Side-chain swaps in a minibinder against a GCN5 family N-acetyltransferase

The target was a GCN5 family N-acetyltransferase from Lactobacillaceae.

Target sequence: MEMDFKCKAFDQLSSKELFAIYQERVAVFVVEQECAYQEVDPDDLKAYHLFSRDNQGEIVAYARLIPTDDETARLGRVLVNKKYRQQGHATELVTEAIKQTKFLFPKSATLAIQAQYYLRAFYASFGAQIVSEPYLEDNIKHVDMTLKLK

Starting binder sequence: NPPKPNQIKEESIKNPEARKLLREMKALIKEYKEAMERGASQEEQGRIAIELLIKGYLLSELAPELKEPMERRKRINDRGDYNL

Computed backbone of the complex, before any changes:
Amino acid sequence: MEMDFKCKAFDQLSSKELFAIYQERVAVFVVEQECAYQEVDPDDLKAYHLFSRDNQGEIVAYARLIPTDDETARLGRVLVNKKYRQQGHATELVTEAIKQTKFLFPKSATLAIQAQYYLRAFYASFGAQIVSEPYLEDNIKHVDMTLKLK
Amino acid sequence: NPPKPNQIKEESIKNPEARKLLREMKALIKEYKEAMERGASQEEQGRIAIELLIKGYLLSELAPELKEPMERRKRINDRGDYNL
Repeated sequence: MEMDFKCKAFDQLSSKELFAIYQERVAVFVVEQECAYQEVDPDDLKAYHLFSRDNQGEIVAYARLIPTDDETARLGRVLVNKKYRQQGHATELVTEAIKQTKFLFPKSATLAIQAQYYLRAFYASFGAQIVSEPYLEDNIKHVDMTLKLK
Repeated sequence: NPPKPNQIKEESIKNPEARKLLREMKALIKEYKEAMERGASQEEQGRIAIELLIKGYLLSELAPELKEPMERRKRINDRGDYNL
């Protein structure tokens, strides 16, 4: 069955959709990472939330799209639910994120992706290009990538 | 497996109420993991997730010395690492 993605501004989310999104972000970024910090931030208010759910309503894959300026959008909070990993859902998510960015932000020339270094080939497969040297942040290796939208 | 970030140390927090929140969050993380392992309902997992959300917000409000570590963490999480 084809994956059914929704892409909604914060104010368009139902309370049940918001609950499912925040539950899954907590499960991944707080619980799985064992990191006790504030997960919800103000960028959620200006973001579009891209997500898919299984038959039980649980999040399968999620990302947020943030307009950072007139020329650039940013992809963030990329996750796949632990139960659904290694099944191609990340590829479907990023494919849909690129499509939705072009639709929602037609003036944007660039989708910015700040990638963990081990994911550089994955994002490159969508046409993203490396635009920085590798660097460490919080002892985790990263590289900046951009994907041209036009 | 995704890399795990550096842990917030309780002794770096001045406010006793914030220290208590950090301890409570660590206990809730353990509780959530145990709930997932035994196949607890989505409602039970959701309750724990909401508590973590609320306490994480309060921790950031009560412990301004955590501002820079938390901003760094937010940037890392925006990069994502759970997709292959």

Nothing here was measured: the structures were computed, and every binding outcome was inferred from them.

1. Swapping the binder's arginine 72 to asparagine and aspartate 78 to isoleucine did not alter its predicted affinity, and the starting design was kept. Both helix 3 positions lost salt bridges, Arg72 with the target's Asp138 and Asp78 with its Arg64, Arg74 and Arg77. Ile78 instead lay against the target's Arg74 and Gly76 and made a backbone hydrogen bond to Gln114, which may have compensated.

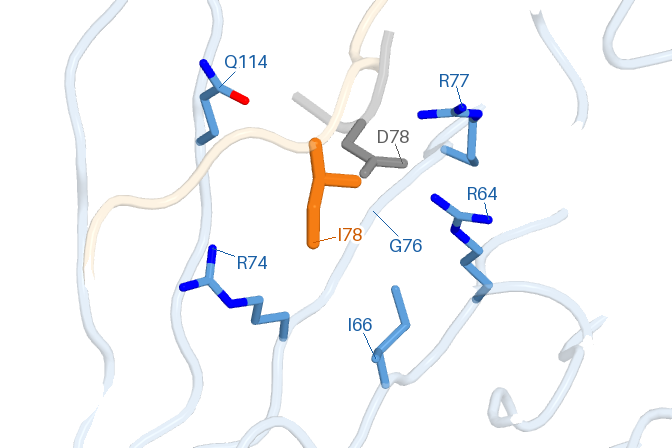
Aspartate 78 to isoleucine near the target's Arg64, Arg74 and Arg77, with the old side chain gray, the new one orange and target residues blue. Here and below, any dashes link polar atoms that lie close in one sampled model; the discussion ignores those that don't recur across predictions.

2. Asparagine 6 to tyrosine with methionine 25 to valine gave a likely poorer binder than the best design so far. Tyr6, in the N-terminal loop, leaned on the target's Asp138, while Val25 in helix 1 still reached its Ala36. The binder's Lys4 lost a salt bridge to Glu34, but Arg72 gained one to Glu137, leaving no clear cause.

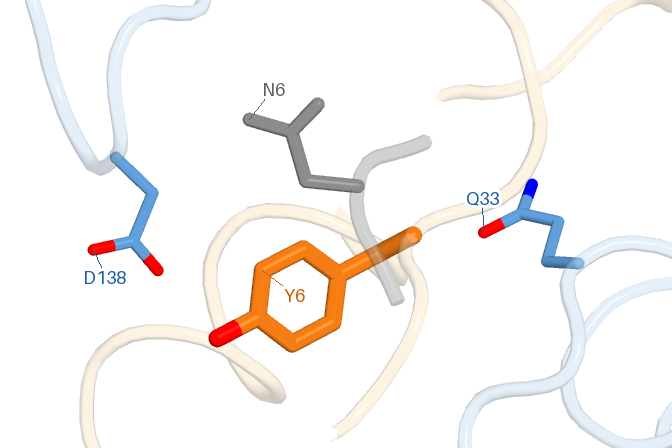
Asparagine 6 to tyrosine, with the old binder overlaid, near the target's Gln33 and Asp138.

3. With lysine 4 to glutamate and tyrosine 32 to leucine, modelled engagement of the target waned. The charge reversal removed a salt bridge to the target's Glu34. In helix 1, Tyr32 had covered the target's Ala27 and Val31, whereas the smaller leucine reached only Val31. Either loss could have been responsible.

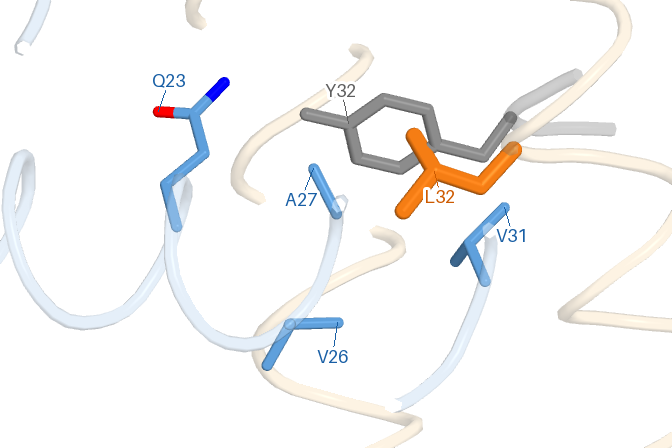
Tyrosine 32 to leucine beside the target's Ala27 and Val31.

4. Changing tyrosine 32 to phenylalanine and leucine 84 to isoleucine left predicted affinity about the same. Phe32 kept both Ala27 and Val31 on the target, suggesting that the hydroxyl was dispensable. At the C-terminus, Ile84 held on to the target's Phe122 but let go of Leu119.

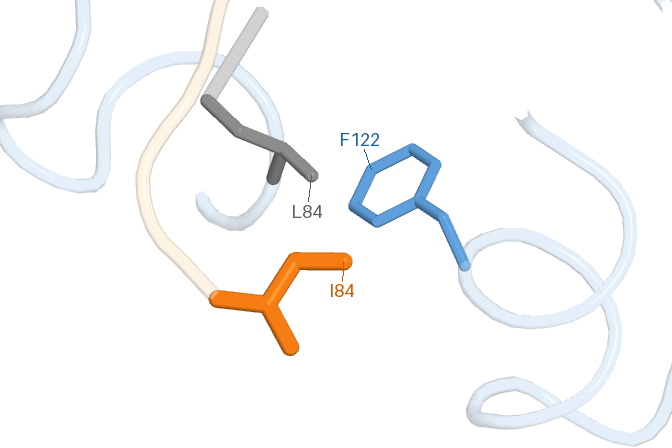
Leucine 84 to isoleucine, with the old binder overlaid, beside the target's Phe122.

5. The variant with isoleucine 76 to glycine and aspartate 81 to tryptophan was likely on par with the best design so far. Ile76 in helix 3 had only grazed the target. In the C-terminal loop, Asp81 had touched the target's Gln116 and Tyr118; the larger tryptophan spread across Gln33, Gln116 and Ile140 and made a backbone hydrogen bond to Tyr118, without net benefit.

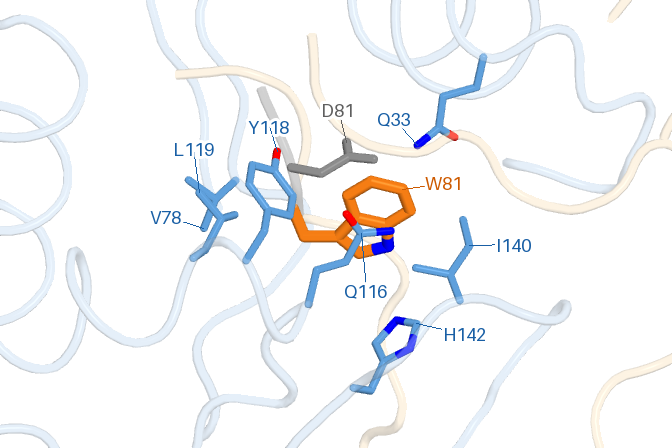
Aspartate 81 to tryptophan among the target's Gln33, Gln116, Tyr118 and Ile140.

6. After proline 5 to glutamate and leucine 84 to methionine, computed engagement persisted essentially unchanged. Position 5 lost its packing against the target's Gln33 and Ile140, and Met84 left Leu119 and Phe122 for Ala90. The binder's Lys4 also lost its salt bridge, so the terminal contacts seemed adaptable.

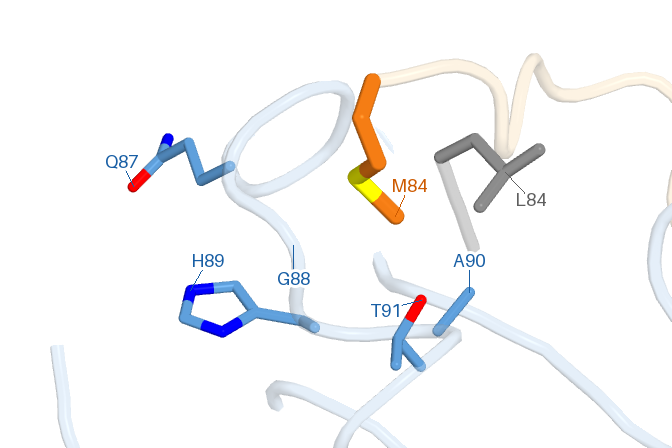
Leucine 84 to methionine, with the old binder overlaid, near the target's Ala90.

7. Swapping arginine 75 to tyrosine and tyrosine 82 to aspartate made little difference to predicted affinity, although the pose shifted. In helix 3, position 75 traded a salt bridge to the target's Glu137 for a hydrogen bond to Asp43 and packing against Ile66, Arg74 and Gln114. This perhaps offset the loop residue Asp82 abandoning the target patch around Val28 and Phe29.

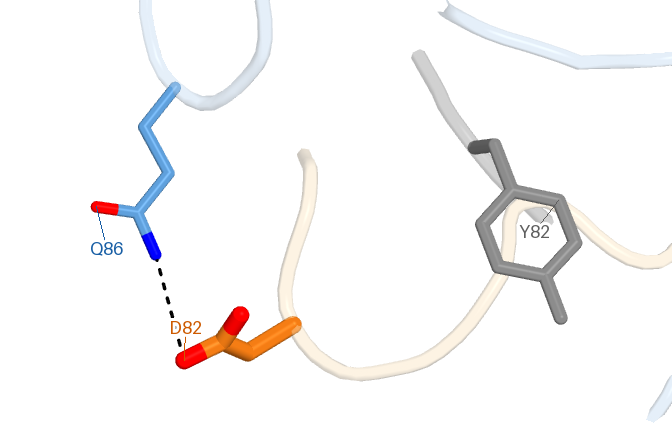
Tyrosine 82 to aspartate, with the old binder overlaid, near the target's Gln86.

8. Arginine 79 to leucine with tyrosine 82 to histidine likely matched the best design so far. The loop residue Arg79 had scarcely met the target, whereas leucine settled against its Ile113, Gln114 and Ala115. His82 left the target's Phe29 patch for Gln116 and Leu119, so gains and losses may have balanced.

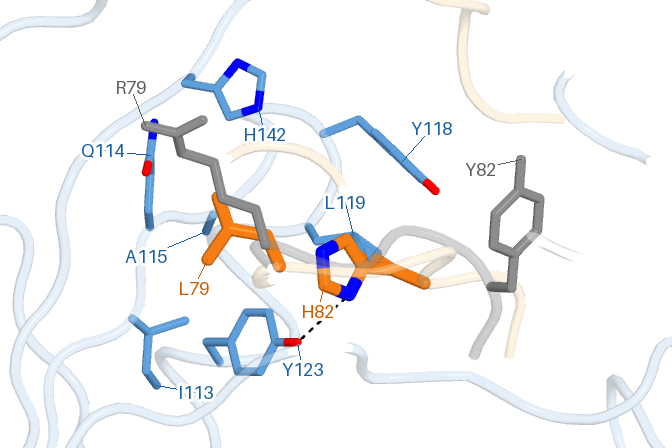
Arginine 79 to leucine and tyrosine 82 to histidine near the target's Ile113, Gln114, Ala115 and Leu119.

9. With leucine 22 to phenylalanine and tyrosine 82 to phenylalanine, modelled engagement held steady. Phe22 in helix 1 turned a glancing contact with the target's Ala36 into packing, while Phe82 retained only Phe29 from the tyrosine's broad patch. Like the other level variants, this one was not carried forward.

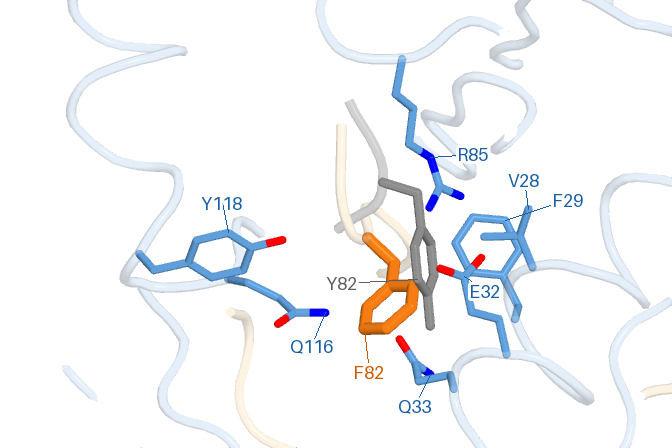
Tyrosine 82 to phenylalanine near the target's Val28, Phe29 and Gln33.

10. Changing glutamine 45 to lysine and arginine 73 to glutamine increased predicted affinity, and this variant became the best design so far. In helix 3, Gln73 kept the packing against the target's Cys35 and Tyr37 but exchanged a salt bridge to Asp138 for a hydrogen bond to Gln33. Lys45 in helix 2 only brushed the target, although the binder's nearby Gln42 gained contacts with its Gln23 and Glu58. The credit could not be divided between the swaps.

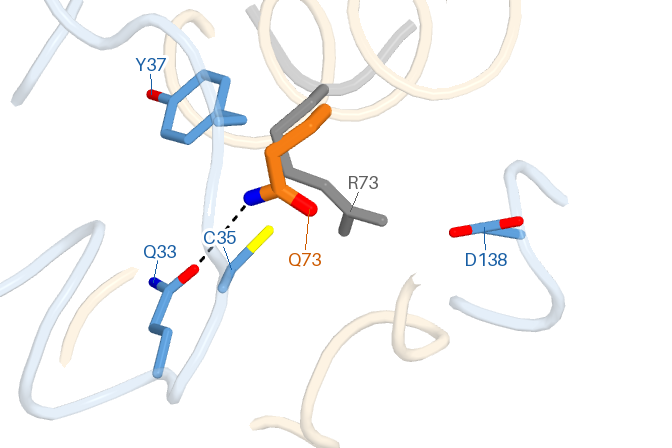
Arginine 73 to glutamine among the target's Gln33, Cys35, Tyr37 and Asp138.

11. Glycine 46 to glutamate with arginine 79 to tyrosine was likely a poorer binder than the new best design. Arg79 had by then formed a salt bridge to the target's Glu137 and a hydrogen bond to Tyr135; tyrosine lost both and bonded to Gln114. Glu46 in helix 2 placed a charge against the target's hydrophobic Phe19, another plausible cost.

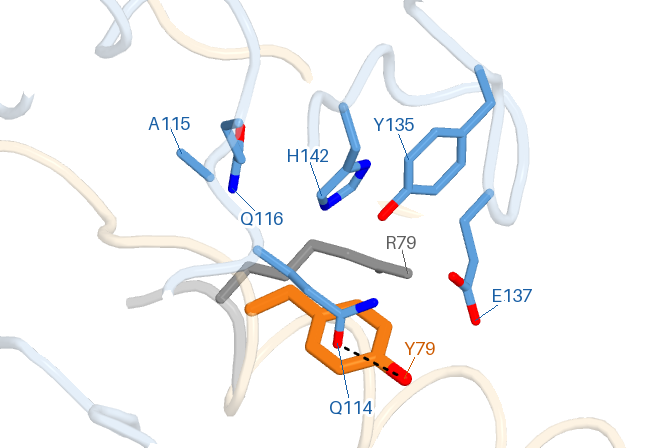
Arginine 79 to tyrosine near the target's Gln114, Tyr135, Glu137 and His142.

12. With methionine 36 to arginine and arginine 79 to asparagine, modelled engagement intensified, and both swaps were carried forward. Met36 in helix 1 had hardly reached the target, whereas arginine formed a salt bridge with its Glu32. Asn79 gave up the bridge to the target's Glu137, as Tyr79 had, but its short amide hydrogen-bonded to Tyr123 and the Gln114 backbone. The binder's Asp78 also no longer sat close to the like-charged Asp43. Better polar pairing probably helped, though neither swap was tried alone.

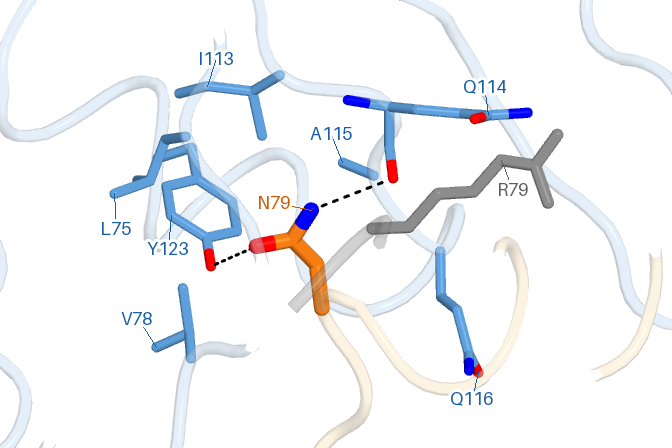
Arginine 79 to asparagine beside the target's Gln114 and Tyr123.

13. Swapping asparagine 6 to aspartate and isoleucine 76 to threonine sharply decreased predicted affinity and moved the pose. Asn6 had made a backbone hydrogen bond to the target's Asp138, which an aspartate would tend to repel. Ile76 had come to rest against the target's Glu137, Asp138 and Ile140, while threonine found no lasting contact. That lost packing may explain why shrinking this residue was tolerated only in variant 5, when it contributed little.

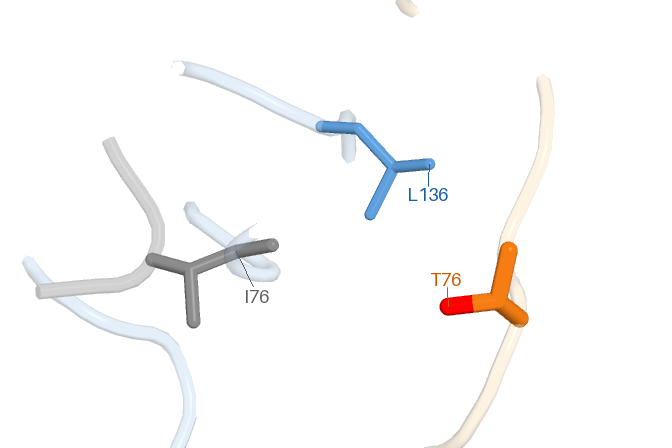
Isoleucine 76 to threonine, with the old binder overlaid, near the target's Leu136.

14. Methionine 25 to arginine with leucine 52 to phenylalanine gave a likely far poorer binder than the best design so far. Arg25 replaced packing against the target's Ala36 with a hydrogen bond to its backbone. Phe52 in helix 2 kept the target's Val26 and Val30 and also reached Ala36. The pose shifted and N-terminal contacts fell away, perhaps because two bulkier side chains crowded one small hydrophobic site.

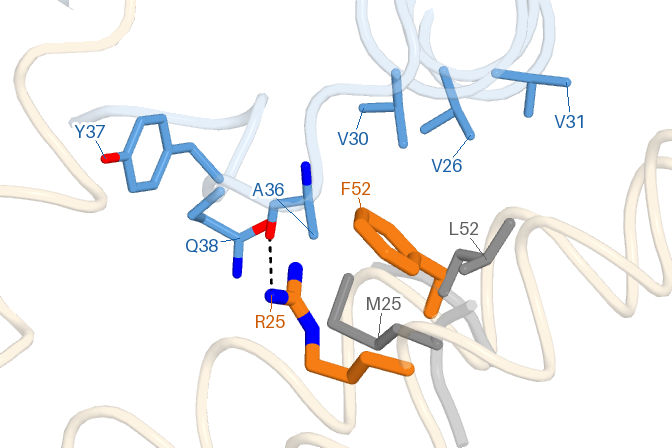
Leucine 52 to phenylalanine and methionine 25 to arginine near the target's Val26, Val30 and Ala36.

15. After tyrosine 57 to phenylalanine and leucine 84 to valine, computed engagement weakened. Either ring at position 57 in helix 2 merely skimmed the target's Gln38. Val84 lost the target's Leu119 and Phe122 and, unlike isoleucine or methionine earlier, found no steady partner, suggesting that it was too short.

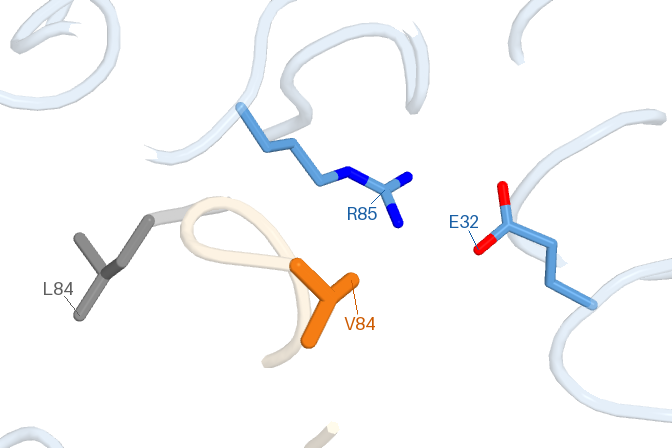
Leucine 84 to valine, with the old binder overlaid, near the target's Glu32 and Arg85.

16. Changing tyrosine 32 to isoleucine and asparagine 83 to isoleucine greatly lowered predicted affinity. No reliable pose emerged, so the new contacts could not be read. Tyr32 had covered the target's Ala27 and Val31, while Asn83 in the C-terminal loop had made only faint contacts. Losing the ring was a plausible cause, consistent with variants 3 and 4, but was never isolated.

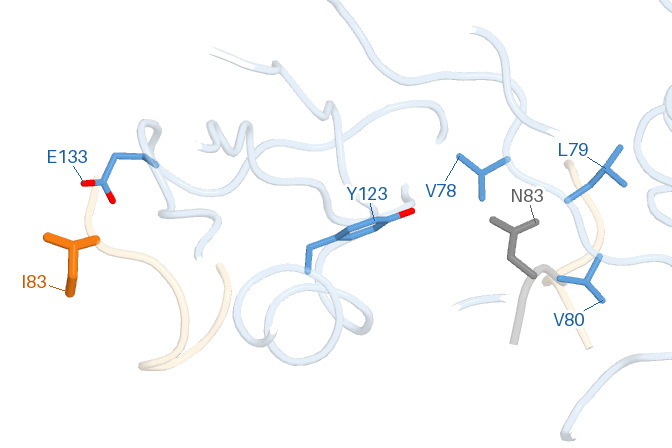
Asparagine 83 to isoleucine, overlaid on the earlier design's pose, near the target's Val78, Val80 and Tyr123.

17. Isoleucine 29 to valine with arginine 75 to leucine was likely much weaker than the best design so far, and its pose shifted. Ile29 in helix 1 had spanned the target's Val30, Val31 and Glu34; valine reached only Val31. Leu75 lost the salt bridge to the target's Glu137 without the replacement contacts that tyrosine had found. Both losses may have contributed.

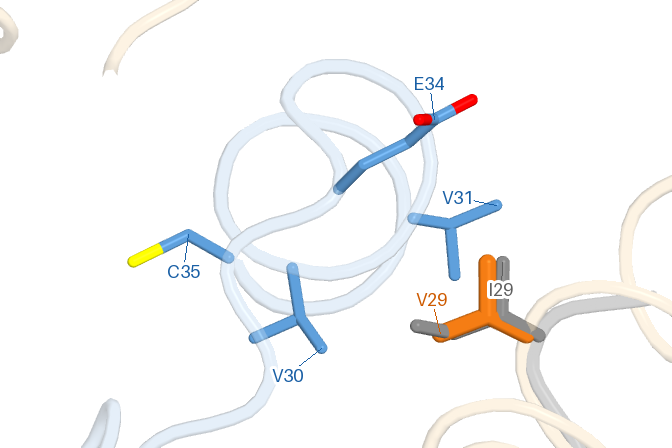
Isoleucine 29 to valine beside the target's Val30, Val31 and Glu34.

The best design overall was variant 12, which carried methionine 36 to arginine, glutamine 45 to lysine, arginine 73 to glutamine and arginine 79 to asparagine. It was predicted to bind far better than the starting design, with a confidently modelled interface.

Final binder sequence: NPPKPNQIKEESIKNPEARKLLREMKALIKEYKEARERGASQEEKGRIAIELLIKGYLLSELAPELKEPMERQKRINDNGDYNL

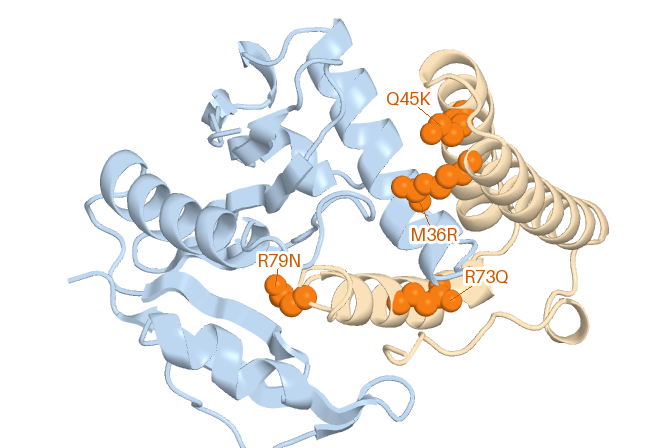
The final complex, with the target pale blue, the binder pale orange and side chains that differ from the start as orange spheres.

Because swaps came in pairs, preferences at single positions remained inferences. The predictions favored closely fitted hydrophobic side chains over the target's Val26, Ala27, Val30, Val31 and Ala36: binder Met25, Ile29, Leu52 and an aromatic ring at 32. They also favored Ile76 against the target's Ile140, and a hydrophobic residue larger than valine at 84.

Around this packing, the predictions favored binder Arg36 facing the target's Glu32, Lys4 facing Glu34 and Arg75 facing Glu137, with neutral amides at 6, 73 and 79. Positions 5, 81 and 82 appeared forgiving in the starting design. The changes to avoid, as modelled, were shrinking or crowding the hydrophobic contacts, and placing acidic side chains near the target's Glu34, Asp138 or Phe19.